Side-chain swaps in a nanobody against Clostridium bacteriohemerythrin

The target was a Clostridium bacteriohemerythrin, or possibly one domain of it: MSLLIWNKMYMVGITEFDEQHKKLIVLINKLYDAMKEGDGKKVLKDILNELIEYAKYHFKSEEKYFVEFNYPEKAEHVEGHNYFRKSVSDLKNRSDEGKPVFTMELMTFLKQWLVIHSMDSDKKYGKFLNEKGVY

The starting binder was a nanobody (VHH) of 116 residues: QVQLVESGGGLVQPRGSLRLSCAASGFTPSIYAMSWYRQAPGKEREMVSTINLFTGKRNYSDSVKGRFTISRDNAKNTVYLHMNSLKPEDTAVYYCNARLEDSSPWGQGTQVTVSS

Predicted structure:
């Protein structure tokens, strides 16, 4: 049984971004399943690499739309993206240096990001873009 | 464990400016919001400003809107409170607070005194 199941509460109303948000949920579930089996540390580097790649393509896509449509809250939203980028980069560097990275702390970070950023901040840009005819 | 260290307080004349700093250390990715509170003698601690690190949203109390600005330097894990047009009523100990899932650590505070 997956920790998170995609449903309408996660939707922001832009097809491209809803599909990309599903990828984050897949990564969260992958980490959770490994932790349940005692394998959390075995997948940690792979998950961090996937999060770095997720940040590259997903945030770049959102930020492109913010510029194209002149989204009023662009600056604040990008600050949140930069915090995610910095946080994941720091965790990856710690892991590469052989320093401890606790899987529960990464899990907590990702779950909070989903709820606080994706389910709130992203829904706002979804409403804005829908008003501009983007779905 | 997250630790917070405030700095930048001091004595300032009315209509003057100060910048407070709050440096976070420890496992900082778990912090989702940081706030400034203040406590004047004999009064309850009150919220001054908050920044949500995941959304970039800022909130200010009515008493400081237009005069104070909160900002973040991610590279330094530091939040600033830029205080302008200071008034004697702003005299207080200013505390930094961080929001984590299971805790809300506080700094030790920094004194701001606006002379009359």

The site lay almost entirely on helices, along target residues Glu76 to Leu91 and Phe102 to Lys124. Numbering runs sequentially along each chain and follows no antibody scheme. In the starting design, Phe54 of the binder's CDR2 loop sat among target Tyr83, Phe109, Gln112, Trp113 and Ile116. Binder Leu53 rested against target Tyr83, and binder Arg58 formed a salt bridge with target Glu79. The CDR1 loop hydrogen-bonded through its backbone to target Tyr83 and also reached Ser87, Leu91, Glu105 and Ile116, while Glu101 in CDR3 met target Thr108. All structures and binding effects described here were computed, and none was measured in an experiment.

Each variant was made by swapping binder residues in the reference, meaning the best design up to that point, and was compared with it.

1. Phe27→Met left computed binding about the same. In CDR1, the phenylalanine had lain against target Leu91 and Glu105, and the methionine kept only the Glu105 contact. Elsewhere, binder Arg72 gained a salt bridge with target Glu79. Either the Leu91 contact mattered little or the new ion pair made up for it. The starting design remained the reference.

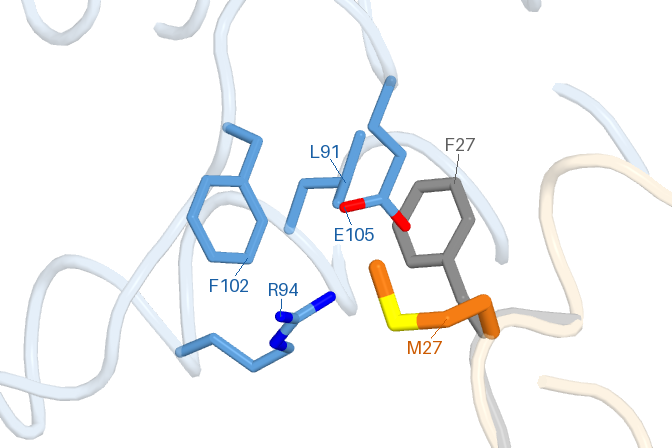
Phe27→Met is shown with target Leu91, Arg94, Phe102 and Glu105, with the old side chain in gray, the new one in orange and target residues in blue. Throughout, dashed lines are the polar contacts of just the one model drawn; the text follows the consensus of the predictions, so the two can differ.

2. Leu53→Glu was predicted to destabilize the complex severely. The leucine in CDR2 had packed against target Tyr83, and with glutamate there the binder could not be placed reliably on the target. A likely reason was the cost of drawing a carboxylate out of water to lie against an aromatic ring. The swap was dropped.

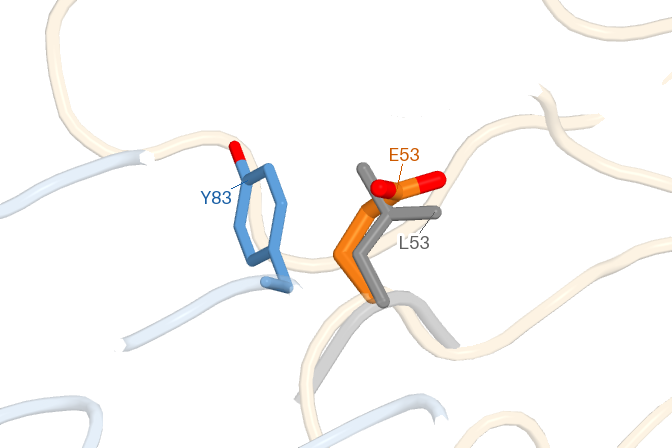
Leu53→Glu is shown beside target Tyr83, with the variant overlaid on the earlier design's pose.

3. With Ser30→Gly/Phe54→Trp, the modelled interaction got much weaker. Binder Ser30 had only grazed target Gln112, whereas Phe54 had filled the space among target Tyr83, Phe109, Gln112, Trp113 and Ile116, with its backbone hydrogen-bonded to His117. The variant had no dependable bound arrangement and was discarded. The larger indole may not have fitted, or glycine may have loosened CDR1, and the two effects could not be separated.

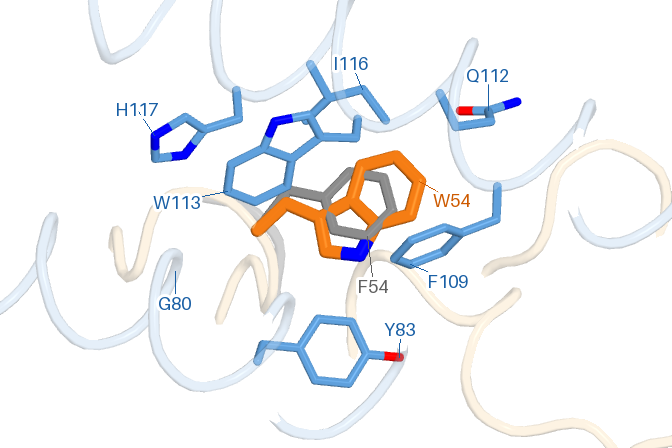
Phe54→Trp is shown among target Gly80, Tyr83, Phe109, Gln112, Trp113, Ile116 and His117.

4. Pro29→Leu/Gly56→Lys was expected to hurt binding badly. Pro29 in CDR1 had rested on target Ser87, and Gly56 in CDR2 had made only glancing contact with target Glu76 and Glu79. Lysine might seem suited to those acidic neighbors, but the binder's position became too uncertain to assign any contacts. Proline restricts a backbone and glycine permits unusual turns, so either swap could have changed the shape of its loop. Neither was kept.

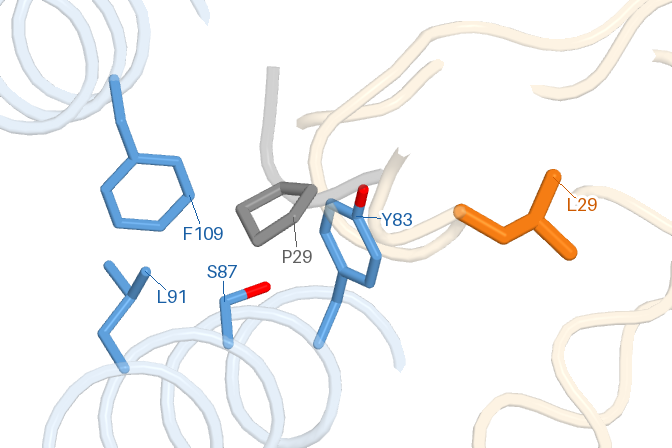
Pro29→Leu is superimposed on the earlier design's pose, near target Tyr83, Ser87, Leu91 and Phe109.

5. Ser30→Arg made no appreciable difference to the modelled interaction. Where the serine had scarcely reached target Gln112, the arginine lay against target Glu105, though without forming a salt bridge. This CDR1 position apparently had room for a long side chain, but placing opposite charges near each other was not enough for a gain. The reference stayed as it was.

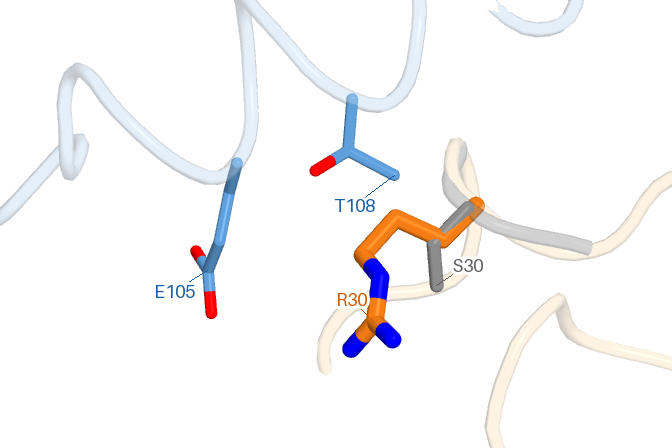
Ser30→Arg is shown with target Glu105 and Thr108.

6. After Leu53→Thr/Arg58→Phe, computed binding went down sharply. The swaps replaced two contacting CDR2 side chains, the leucine on target Tyr83 and the arginine paired with target Glu79, and no trustworthy placement emerged. Threonine offers less nonpolar surface than leucine, and phenylalanine cannot form a salt bridge, so either could have been responsible. The pair was set aside.

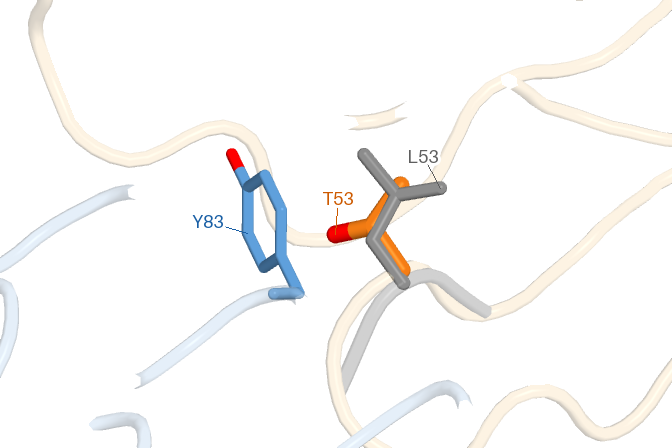
Leu53→Thr is shown next to target Tyr83, with the variant placed in the earlier design's pose.

7. Glu101→Gln was expected neither to help nor to hurt. The glutamate in CDR3 had both touched target Thr108 and hydrogen-bonded to it. The similarly sized glutamine kept the packing and lost the bond, which suggested that neither that bond nor the negative charge contributed much. The reference kept Glu101.

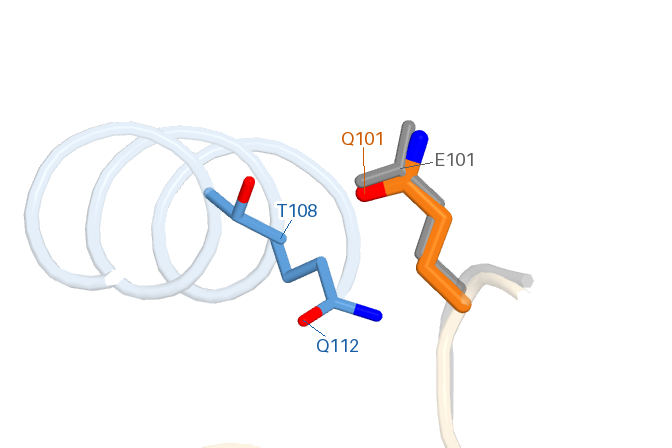
Glu101→Gln is shown with target Thr108 and Gln112.

8. Phe54→His/Glu101→Gly weakened the modelled interaction greatly. Binder Phe54 had occupied the largely nonpolar patch around target Phe109 and Trp113, and Glu101 had contacted target Thr108. Where the variant bound was unclear. Histidine is smaller and more polar than phenylalanine and plausibly suited that patch less well. However, glycine also removed the side-chain bulk that glutamine had preserved in variant 7, so the loss could not be assigned to position 54 alone. Both swaps were dropped.

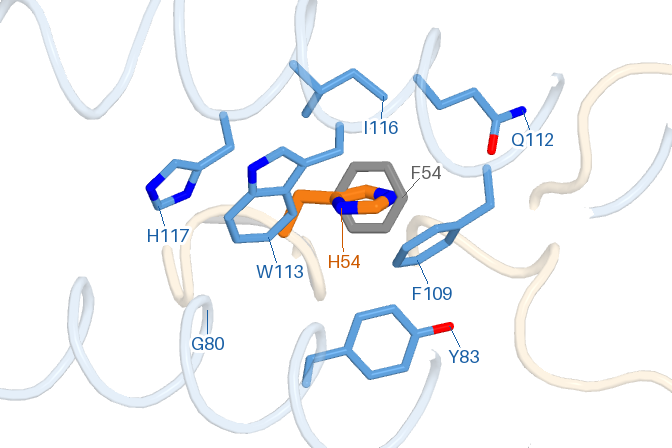
Phe54→His is shown among target Gly80, Tyr83, Phe109, Gln112, Trp113, Ile116 and His117.

9. Tyr32→Ala was predicted to stabilize the complex. The tyrosine in CDR1 had leaned on target Ile116, while the alanine only brushed target Gln112 and Ile116. The contacts did not explain the gain, although removing a bulky ring may have let the neighboring loop residues settle more comfortably. This variant became the reference, and Ala32 was carried forward.

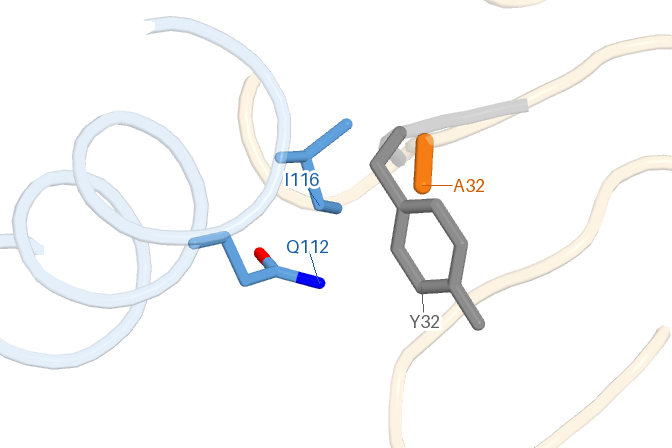
Tyr32→Ala is shown with target Gln112 and Ile116.

10. With Pro29→Ser/Ser30→Leu, computed binding went up. In the reference, binder Pro29 had packed against target Ser87 and Phe109 and made a backbone hydrogen bond to Tyr83. Serine traded these for a hydrogen bond to target Glu105. Binder position 30, previously just within reach of target Tyr83 and Gln112, now laid a leucine across Glu105 and Thr108 and bonded to Gln112 through its backbone. Binder Phe27 lost its contact with target Leu91. A closer fit to the helix bearing Glu105 probably outweighed the losses, though neither swap could be credited alone. Both entered the reference.

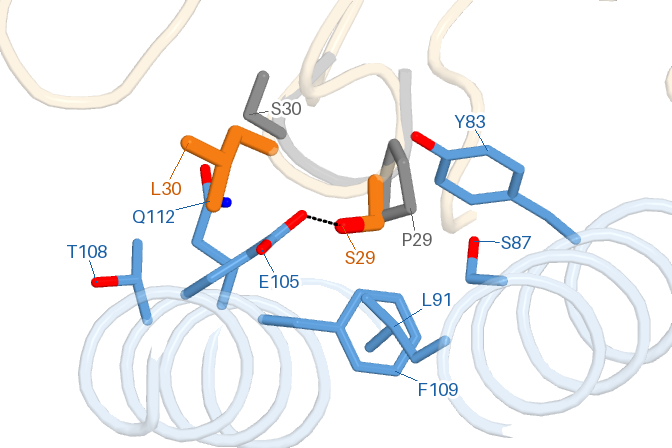
Pro29→Ser/Ser30→Leu is shown with target Tyr83, Ser87, Leu91, Glu105, Thr108, Phe109 and Gln112.

11. Thr28→Ile/Leu53→Ile was predicted to destabilize the complex by a wide margin. Both binder residues had engaged target Tyr83, Thr28 through a backbone hydrogen bond and Leu53 through packing. The variant yielded no reliable binding geometry. Isoleucine is about as nonpolar as leucine but branches closer to the backbone, so shape may have mattered at position 53. Losing the threonine hydroxyl could equally have disturbed CDR1. The reference was unchanged.

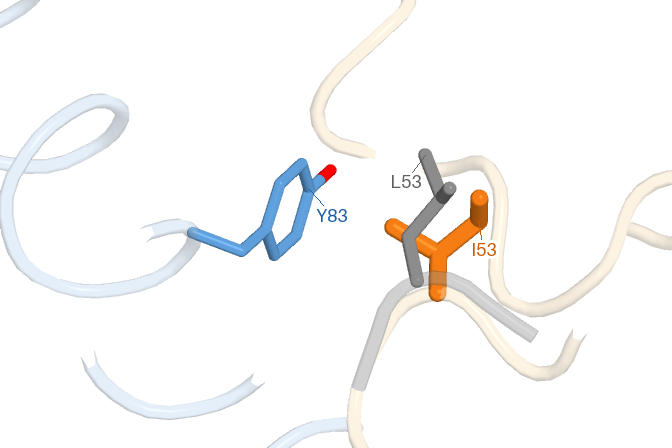
Leu53→Ile is shown beside target Tyr83.

12. Ser29→Thr/Arg58→Ile sent computed binding steeply down. The threonine kept the hydrogen bond to target Glu105 and added packing against target Ser87 and Leu91. The isoleucine gave up the salt bridge to target Glu79 and found no lasting contact in its place, and binder Asn74 came away from target Tyr83. The lost salt bridge was the likelier cause, which would agree with variant 6, but Arg58 was never changed alone. Neither swap was retained.

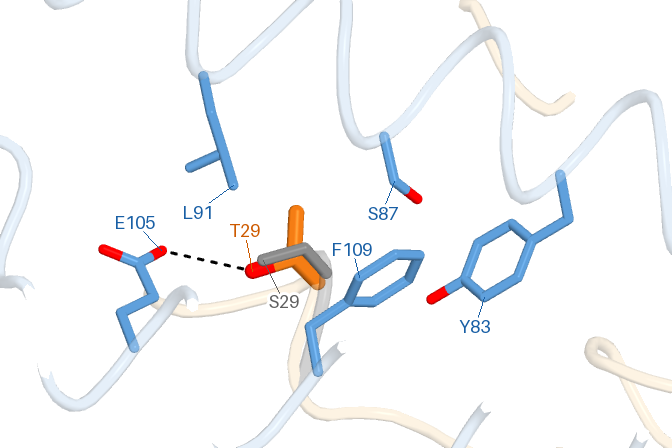
Ser29→Thr is shown with target Tyr83, Ser87, Leu91, Glu105 and Phe109.

13. Thr28→Met/Leu30→Asn was expected to hurt binding. Methionine reached target Ser87, Leu91 and Glu105, but the backbone hydrogen bond from binder position 28 to target Tyr83 disappeared. Asparagine touched target Thr108 and Phe109, without the leucine's contact with Glu105 or its backbone bond to Gln112. Binder Ser29 also lost its bond to target Glu105, and binder Asn74 its contact with target Tyr83. CDR1 seemed to have shifted, giving up hydrogen bonds that the new packing did not repay. The variant was not kept.

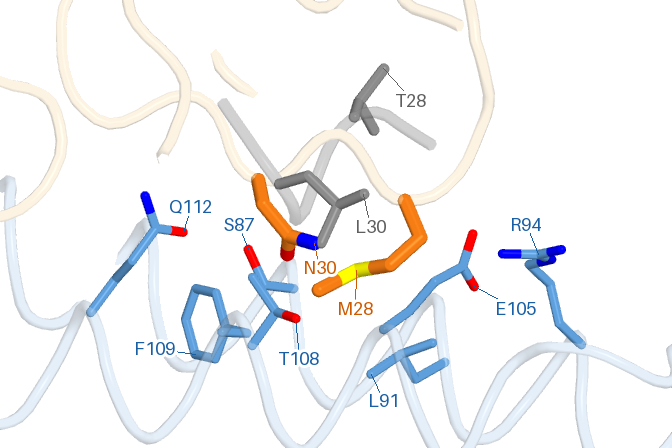
Thr28→Met/Leu30→Asn is shown with target Ser87, Leu91, Arg94, Glu105, Thr108, Phe109 and Gln112.

14. With Ser29→Tyr/Ile51→Tyr, the modelled interaction got stronger. Binder Tyr29 preserved the hydrogen bond to target Glu105 while packing against Ser87, Leu91 and Glu105. In CDR2, Ile51 had hardly met target Glu79, and the new tyrosine hydrogen-bonded to it. Binder Asn74 again left target Tyr83, so that contact appeared dispensable. Tyrosine combines a broad ring with a hydroxyl that can donate to a carboxylate, which plausibly suited both places, although each swap's share was unknown. Both were carried into the new reference.

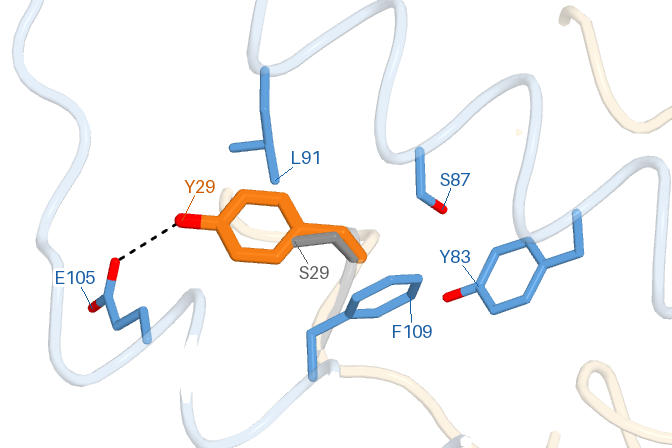
Ser29→Tyr is shown with target Tyr83, Ser87, Leu91, Glu105 and Phe109.

15. For Tyr29→Phe/Ile31→Leu, computed binding went far down. Binder Tyr29 had supplied packing and a hydrogen bond to target Glu105, and the backbone of Ile31 had bonded to target Tyr83. The variant could not be positioned with any certainty. Phenylalanine lacks the tyrosine hydroxyl, and leucine's different branching may have altered the backbone at position 31, so either modest change could have unsettled CDR1. The reference stood.

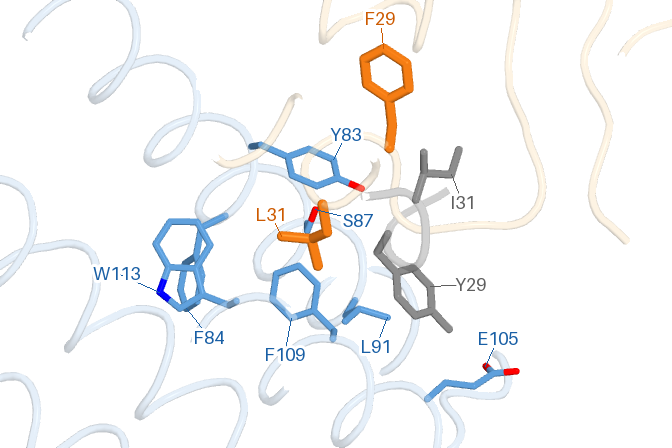
Tyr29→Phe/Ile31→Leu is overlaid on the earlier design's pose, with target Tyr83, Phe84, Ser87, Leu91, Glu105, Phe109 and Trp113.

The best design overall was variant 14, which differed from the start by Pro29→Tyr/Ser30→Leu/Tyr32→Ala/Ile51→Tyr. Its predicted binding was much stronger than that of the starting design, and its interface was modelled with confidence.

Its sequence was: QVQLVESGGGLVQPRGSLRLSCAASGFTYLIAAMSWYRQAPGKEREMVSTYNLFTGKRNYSDSVKGRFTISRDNAKNTVYLHMNSLKPEDTAVYYCNARLEDSSPWGQGTQVTVSS

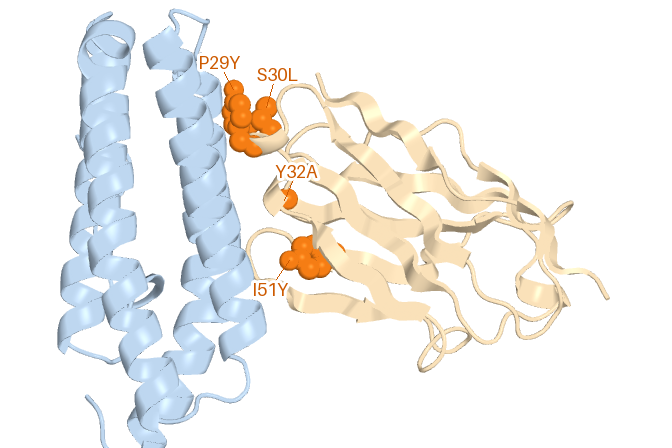
The whole final complex is shown with the target in pale blue, the binder in pale orange and the side chains that differ from the start as orange spheres.

The predictions favored a binder whose CDR1 and CDR2 loops carried the interface around target Tyr83. In CDR2, that meant phenylalanine at 54 against target Tyr83, Phe109, Trp113 and Ile116, leucine at 53 on target Tyr83, and arginine at 58 and tyrosine at 51 as polar partners for target Glu79. In CDR1, they favored backbone hydrogen bonds from Thr28 and Ile31 to target Tyr83, a tyrosine at 29 that both packed and bonded to target Glu105, leucine at 30 across target Glu105 and Thr108, and a small side chain at 32. The starting binder tolerated methionine at 27, arginine at 30 or glutamine at 101 without predicted benefit.

The clearest thing to avoid was a negative charge at binder position 53. Every variant that replaced binder Thr28, Ile31, Phe54, Gly56 or Arg58 also lowered computed binding, although each carried a second swap that may have shared the blame. Even pairs of chemically conservative swaps could be costly, so the predictions favored preserving the shape as well as the chemistry of the binder residues around target Tyr83.